Side-chain replacements in a minibinder against shikimate kinase

The target is shikimate kinase from Planctomycetaceae.

Target sequence: MIVSLIGYRGCGKSSLAPLIAERLHWRAVDSDRLIEEQAGCTIADIFKSHGEPEFRKIEAEILAQLFNEDQLVIATGGGAILNSQTCELMRHAGPVFWLSAPTEELIRRLTQDVSTTETRPALTDLKFEEEIRTVLQNRIPVYQAVSDFEVSTAGRTLTDLVDDILQLIQGWTPQSRTAIKEHTS

Starting binder: SEQEFLEEVLRRFNKEELEIFIDILNMMQEIVHKEPSTKETEKIDDILQQIWAAALKIKTELLRQ

All structures and binding outcomes here are computed, not measured.

In the starting binder, Asn26 hydrogen-bonds to the target's Ser84 and Glu88, while Glu30 has no steady contact. How does the mutant with p.Asn26Ile and p.Glu30Asn compare?

Prediction: It is far superior by the score and becomes the parent. Ile26 lies against the target's Ser84, Gln85 and Glu88, and Asn30 hydrogen-bonds to Gln85. Nonpolar packing, the new bond or removing an acid near Glu88 could each help; their shares cannot be separated.

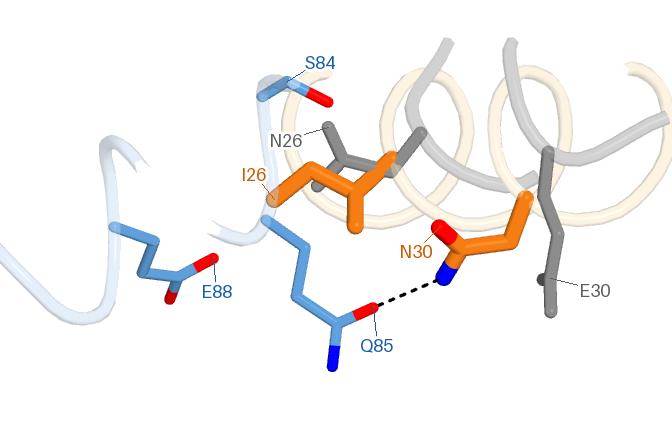
Replacements p.Asn26Ile and p.Glu30Asn beside target Ser84, Gln85 and Glu88, with old side chains gray, new ones orange and target residues blue. Only one of the repeated predictions is pictured each time, with dashes for its possible hydrogen bonds; only those that persist from model to model count as bonds in the text.

The parent's Gln50 grazes the target's Asn138, and its Leu62 has no lasting contact. What follows from p.Gln50His with p.Leu62Trp?

Prediction: By the score, this mutant is far inferior, and the parent stays. No reliable binding arrangement emerges, and such sparse original contacts do not explain why.

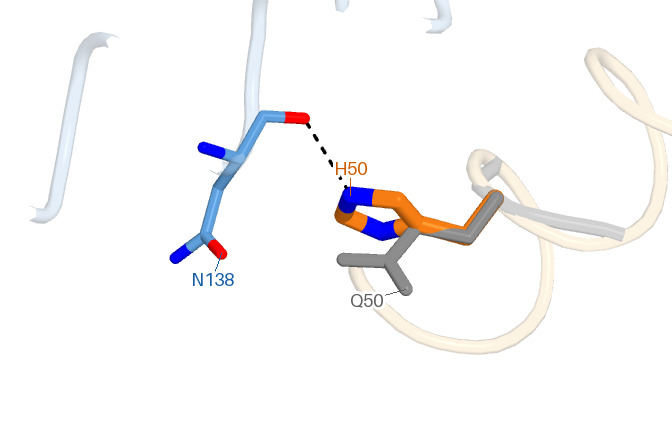
Replacement p.Gln50His with target Asn138.

Binder Gln29 hydrogen-bonds to the backbone of target Leu82 and Ser84, and to Ser84's side chain. What if p.Gln29Met is combined with p.Leu62Glu, at that noncontacting leucine?

Prediction: The pair is far inferior by the score and is dropped. The binder cannot be placed confidently. Methionine lacks the amide that made those bonds, a plausible cause, though Glu62 may contribute.

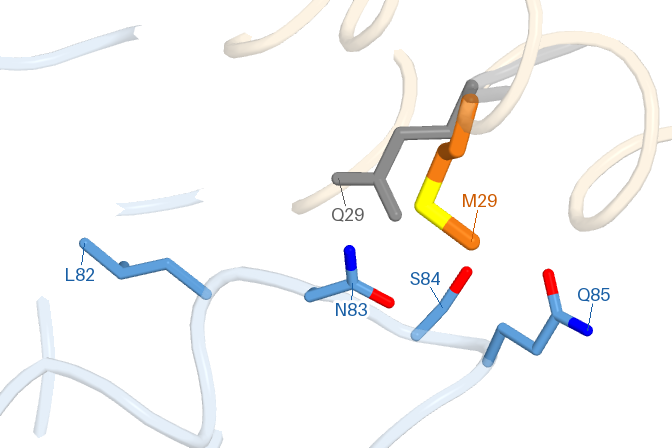
Replacement p.Gln29Met, overlaid on the parent's pose, with target Leu82, Asn83, Ser84 and Gln85.

Binder Trp52 rests on target Ser84, Cys87 and Val146, while the terminal Gln65 brushes Lys181 and Glu182. How do p.Trp52Ser and p.Gln65Tyr fare?

Prediction: The parent remains, as the mutant is far inferior by the score. Its placement is uncertain. Serine probably leaves the ring's space unfilled, although neither replacement is tested alone.

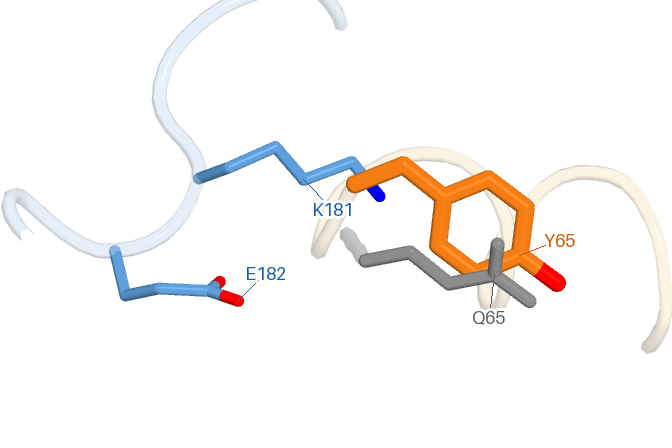
Replacement p.Gln65Tyr, overlaid on the parent's pose, with target Lys181 and Glu182.

Binder Asp46 has no stable partner on the target. What happens when p.Asp46Met accompanies p.Trp52Phe, at the tryptophan just described?

Prediction: This mutant is superior by the score, so both replacements carry forward. Phe52 sits against target Ser84, Cys87 and Glu88, and Met46 just reaches Asn138. Binder Leu56 gains contact with Val146, binder Asp23 no longer lies near the like-charged Glu88, and binder Ser37 leaves Pro53. A smaller ring may let the helices settle better, but Met46 could share the credit.

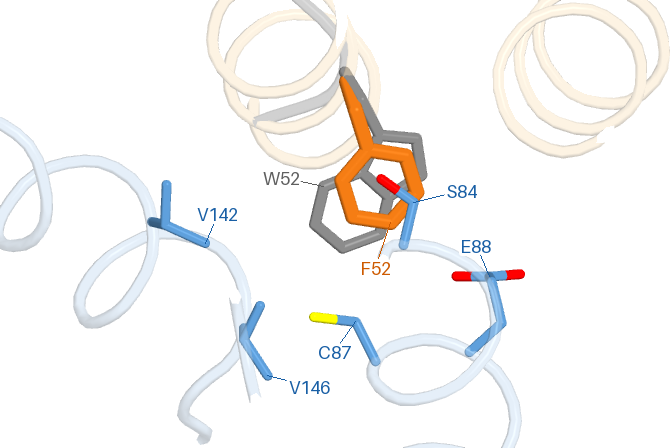
Replacement p.Trp52Phe with target Ser84, Cys87, Glu88, Val142 and Val146.

The parent's Ile26 covers target Ser84, Gln85 and Glu88, and its Gln49 leans on Leu82. What do p.Ile26Glu and p.Gln49His do?

Prediction: Together they are far inferior by the score and are not kept. No convincing complex is found. Glu26 would bring negative charge beside the target's Glu88, and histidine's polar ring may fit poorly against Leu82.

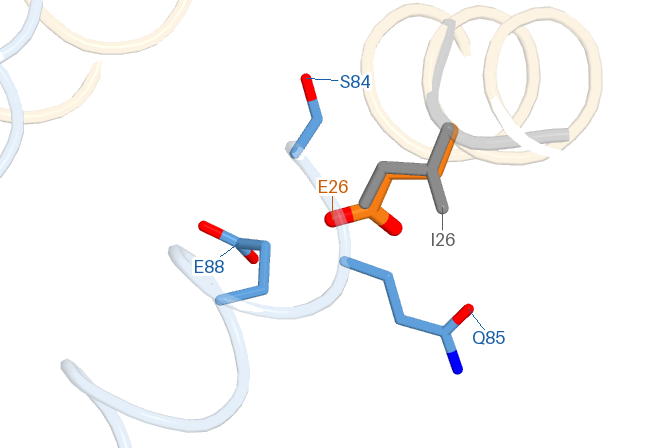
Replacement p.Ile26Glu, overlaid on the parent's pose, with target Ser84, Gln85 and Glu88.

Binder Leu56 contacts target Arg91, Ala145 and Val146, and binder Leu63 contacts Thr178. What is the effect of p.Leu56Ala with p.Leu63Tyr?

Prediction: The result is far inferior by the score, leaving the parent in place. The binder docks differently, with Ala56 against target Pro141 and Tyr63 lacking a steady partner. Alanine is probably too short to replace leucine's packing, though the tyrosine may also matter.

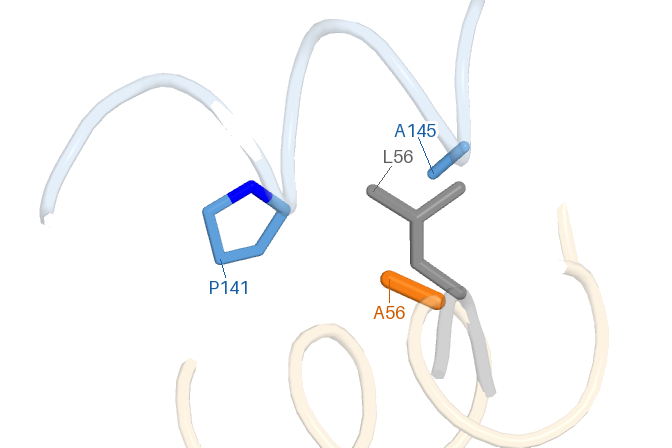
Replacement p.Leu56Ala with target Pro141 and Ala145, the parent overlaid on the mutant's pose.

Binder Gln49 still lies against target Leu82. How does p.Gln49Lys perform alone?

Prediction: It is far inferior by the score and is set aside. The binder moves to another position, where Lys49 meets target Asn68. The likely reason is that burying a charge beside Leu82 costs more than burying a neutral amide.

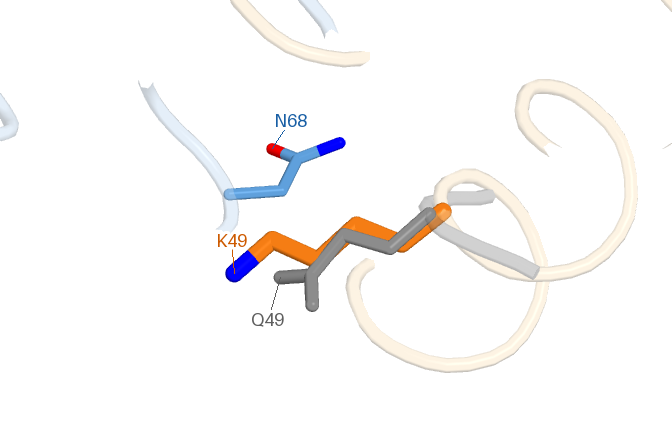
Replacement p.Gln49Lys with target Asn68, the parent overlaid on the mutant's pose.

Binder Thr60 makes only glancing contact with target Arg91 and Arg177. What comes of p.Thr60Trp?

Prediction: Tryptophan is far inferior by the score, so threonine stays. The mutant has no dependable docking position, perhaps because the broad, rigid ring cannot fit here.

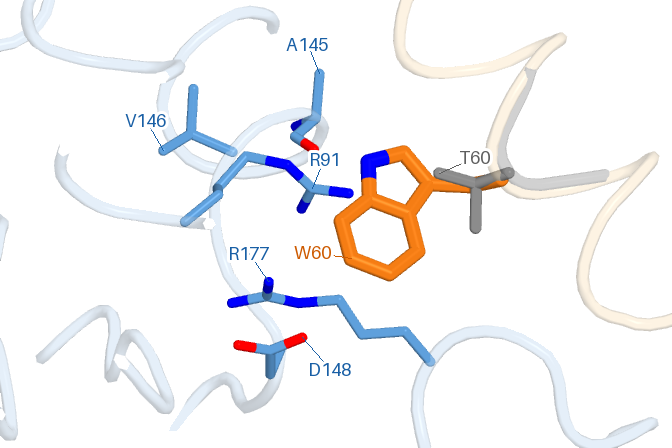
Replacement p.Thr60Trp, overlaid on the parent's pose, with target Arg91, Ala145, Val146, Asp148 and Arg177.

Near the binder's end, Leu63 touches target Thr178. How does p.Leu63Glu compare?

Prediction: The two are about level by the score, and the parent is retained. Glu63 merely skims target Ser176, suggesting that the leucine's contact contributes little.

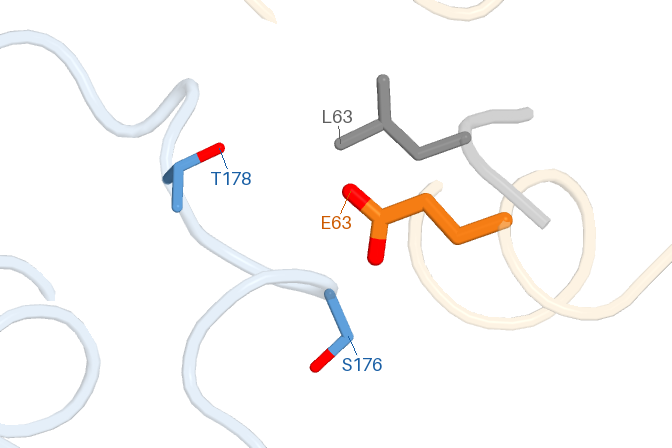
Replacement p.Leu63Glu with target Ser176 and Thr178.

What does p.Gln49Leu do at the binder glutamine resting on target Leu82?

Prediction: Leucine is superior by the score and gives the new parent. It packs against both Leu82 and Val142 of the target, while binder Met46 settles onto Asn138. This patch appears to tolerate glutamine but prefer a nonpolar side chain, consistent with the lysine and histidine mutants.

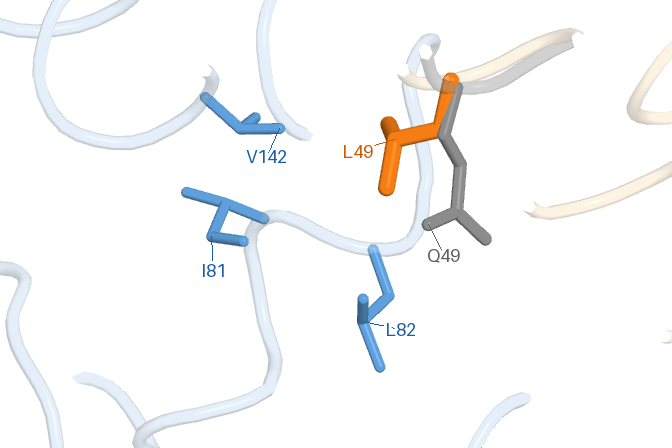
Replacement p.Gln49Leu with target Ile81, Leu82 and Val142.

Binder Glu2 has no regular target contact, and Thr60 lightly touches target Arg91. What results from p.Glu2Pro with p.Thr60Lys?

Prediction: Little changes by the score, and neither is kept. Pro2 also lacks a partner. Lys60 hydrogen-bonds to the backbone of target Gln144, Ala145 and Ser147, but lies against the positively charged Arg91. Flexible lysine seems to fit where tryptophan does not, with repulsion perhaps cancelling its bonds.

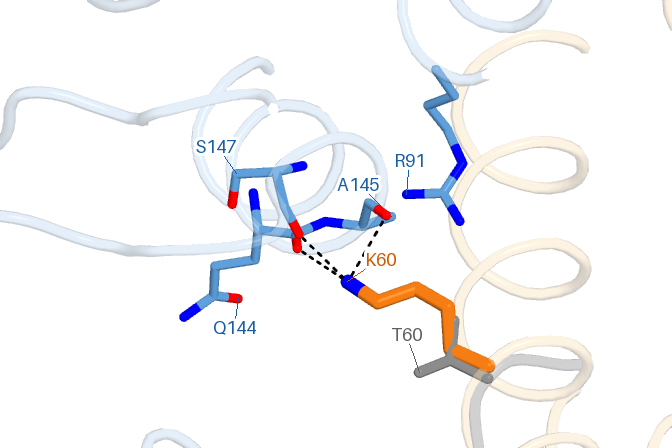
Replacement p.Thr60Lys with target Arg91, Gln144, Ala145 and Ser147.

Binder Gln29 keeps its hydrogen bonds to target Leu82 and Ser84, and binder Ala53 sits against Val142. How do p.Gln29Ile and p.Ala53Met fare?

Prediction: By the score they are far inferior, and the parent stands. No trustworthy arrangement is found. Isoleucine, like methionine earlier, cannot supply the amide's bonds, and Met53 may crowd Val142. Either could be responsible.

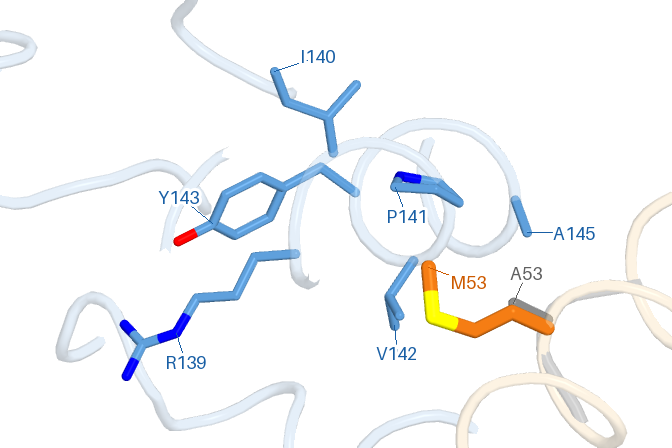
Replacement p.Ala53Met, overlaid on the parent's pose, with target Arg139 through Tyr143 and Ala145.

Binder Glu19 makes no steady contact with the target. What does the charge reversal p.Glu19Arg do?

Prediction: Mutant and parent are roughly equal by the score, so glutamate remains. Arg19 finds no partner either, which probably explains why its charge matters little.

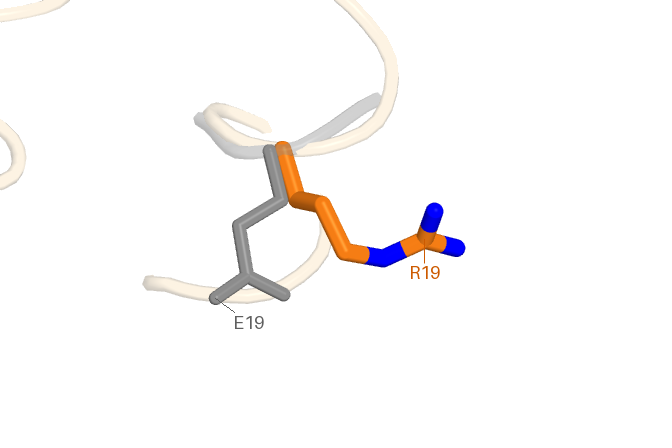
Replacement p.Glu19Arg, with no target residue near enough to draw.

What if p.Glu19Arg, at that noncontacting site, is paired with p.Thr60Lys, where the binder's threonine grazes target Arg91?

Prediction: The combination is about even by the score and is not adopted. Arg19 stays unengaged, and Lys60 again bonds to the backbone of target Gln144, Ala145 and Ser147 near Arg91. Binder Met46 loses its packing on Asn138. Gains and costs appear to balance.

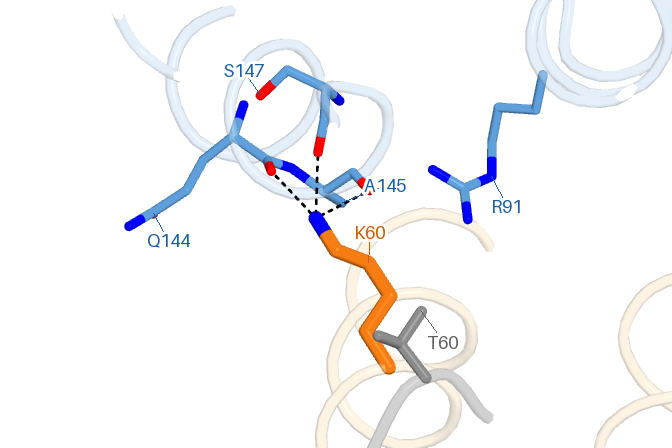
Replacement p.Thr60Lys with target Arg91, Gln144, Ala145 and Ser147.

The best design overall carries p.Asn26Ile, p.Glu30Asn, p.Asp46Met, p.Gln49Leu and p.Trp52Phe. It is far superior to the starting binder by the score, and its interface is predicted with confidence.

Final binder: SEQEFLEEVLRRFNKEELEIFIDILIMMQNIVHKEPSTKETEKIDMILLQIFAAALKIKTELLRQ

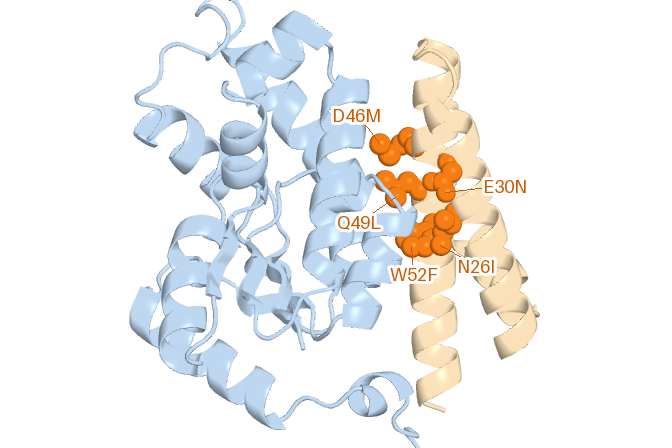
The final complex, with the target pale blue, the binder pale orange and side chains differing from the start as orange spheres.

The predictions favor a binder that meets this target with its second and third helices. On the second, they favor nonpolar Ile26 against target Ser84, Gln85 and Glu88, with the amides of Gln29 and Asn30 bonding to Leu82, Ser84 and Gln85. On the third, they favor Leu49 on target Leu82 and Val142, aromatic Phe52 over Cys87, small Ala53 against Val142, and Leu56 across Arg91, Ala145 and Val146. Binder Met46 packs against target Asn138, and Gln50 bonds to its backbone. Of these preferences, only position 49 is isolated by single replacements.

Binder positions 2, 19 and 63 tolerate some change without gain. The predictions argue against lysine at 49 and tryptophan at 60. Less certainly, since the evidence comes from paired replacements, they discourage an acid at 26, losing the amide at 29, enlarging 53, or cutting 52 or 56 down to a small side chain.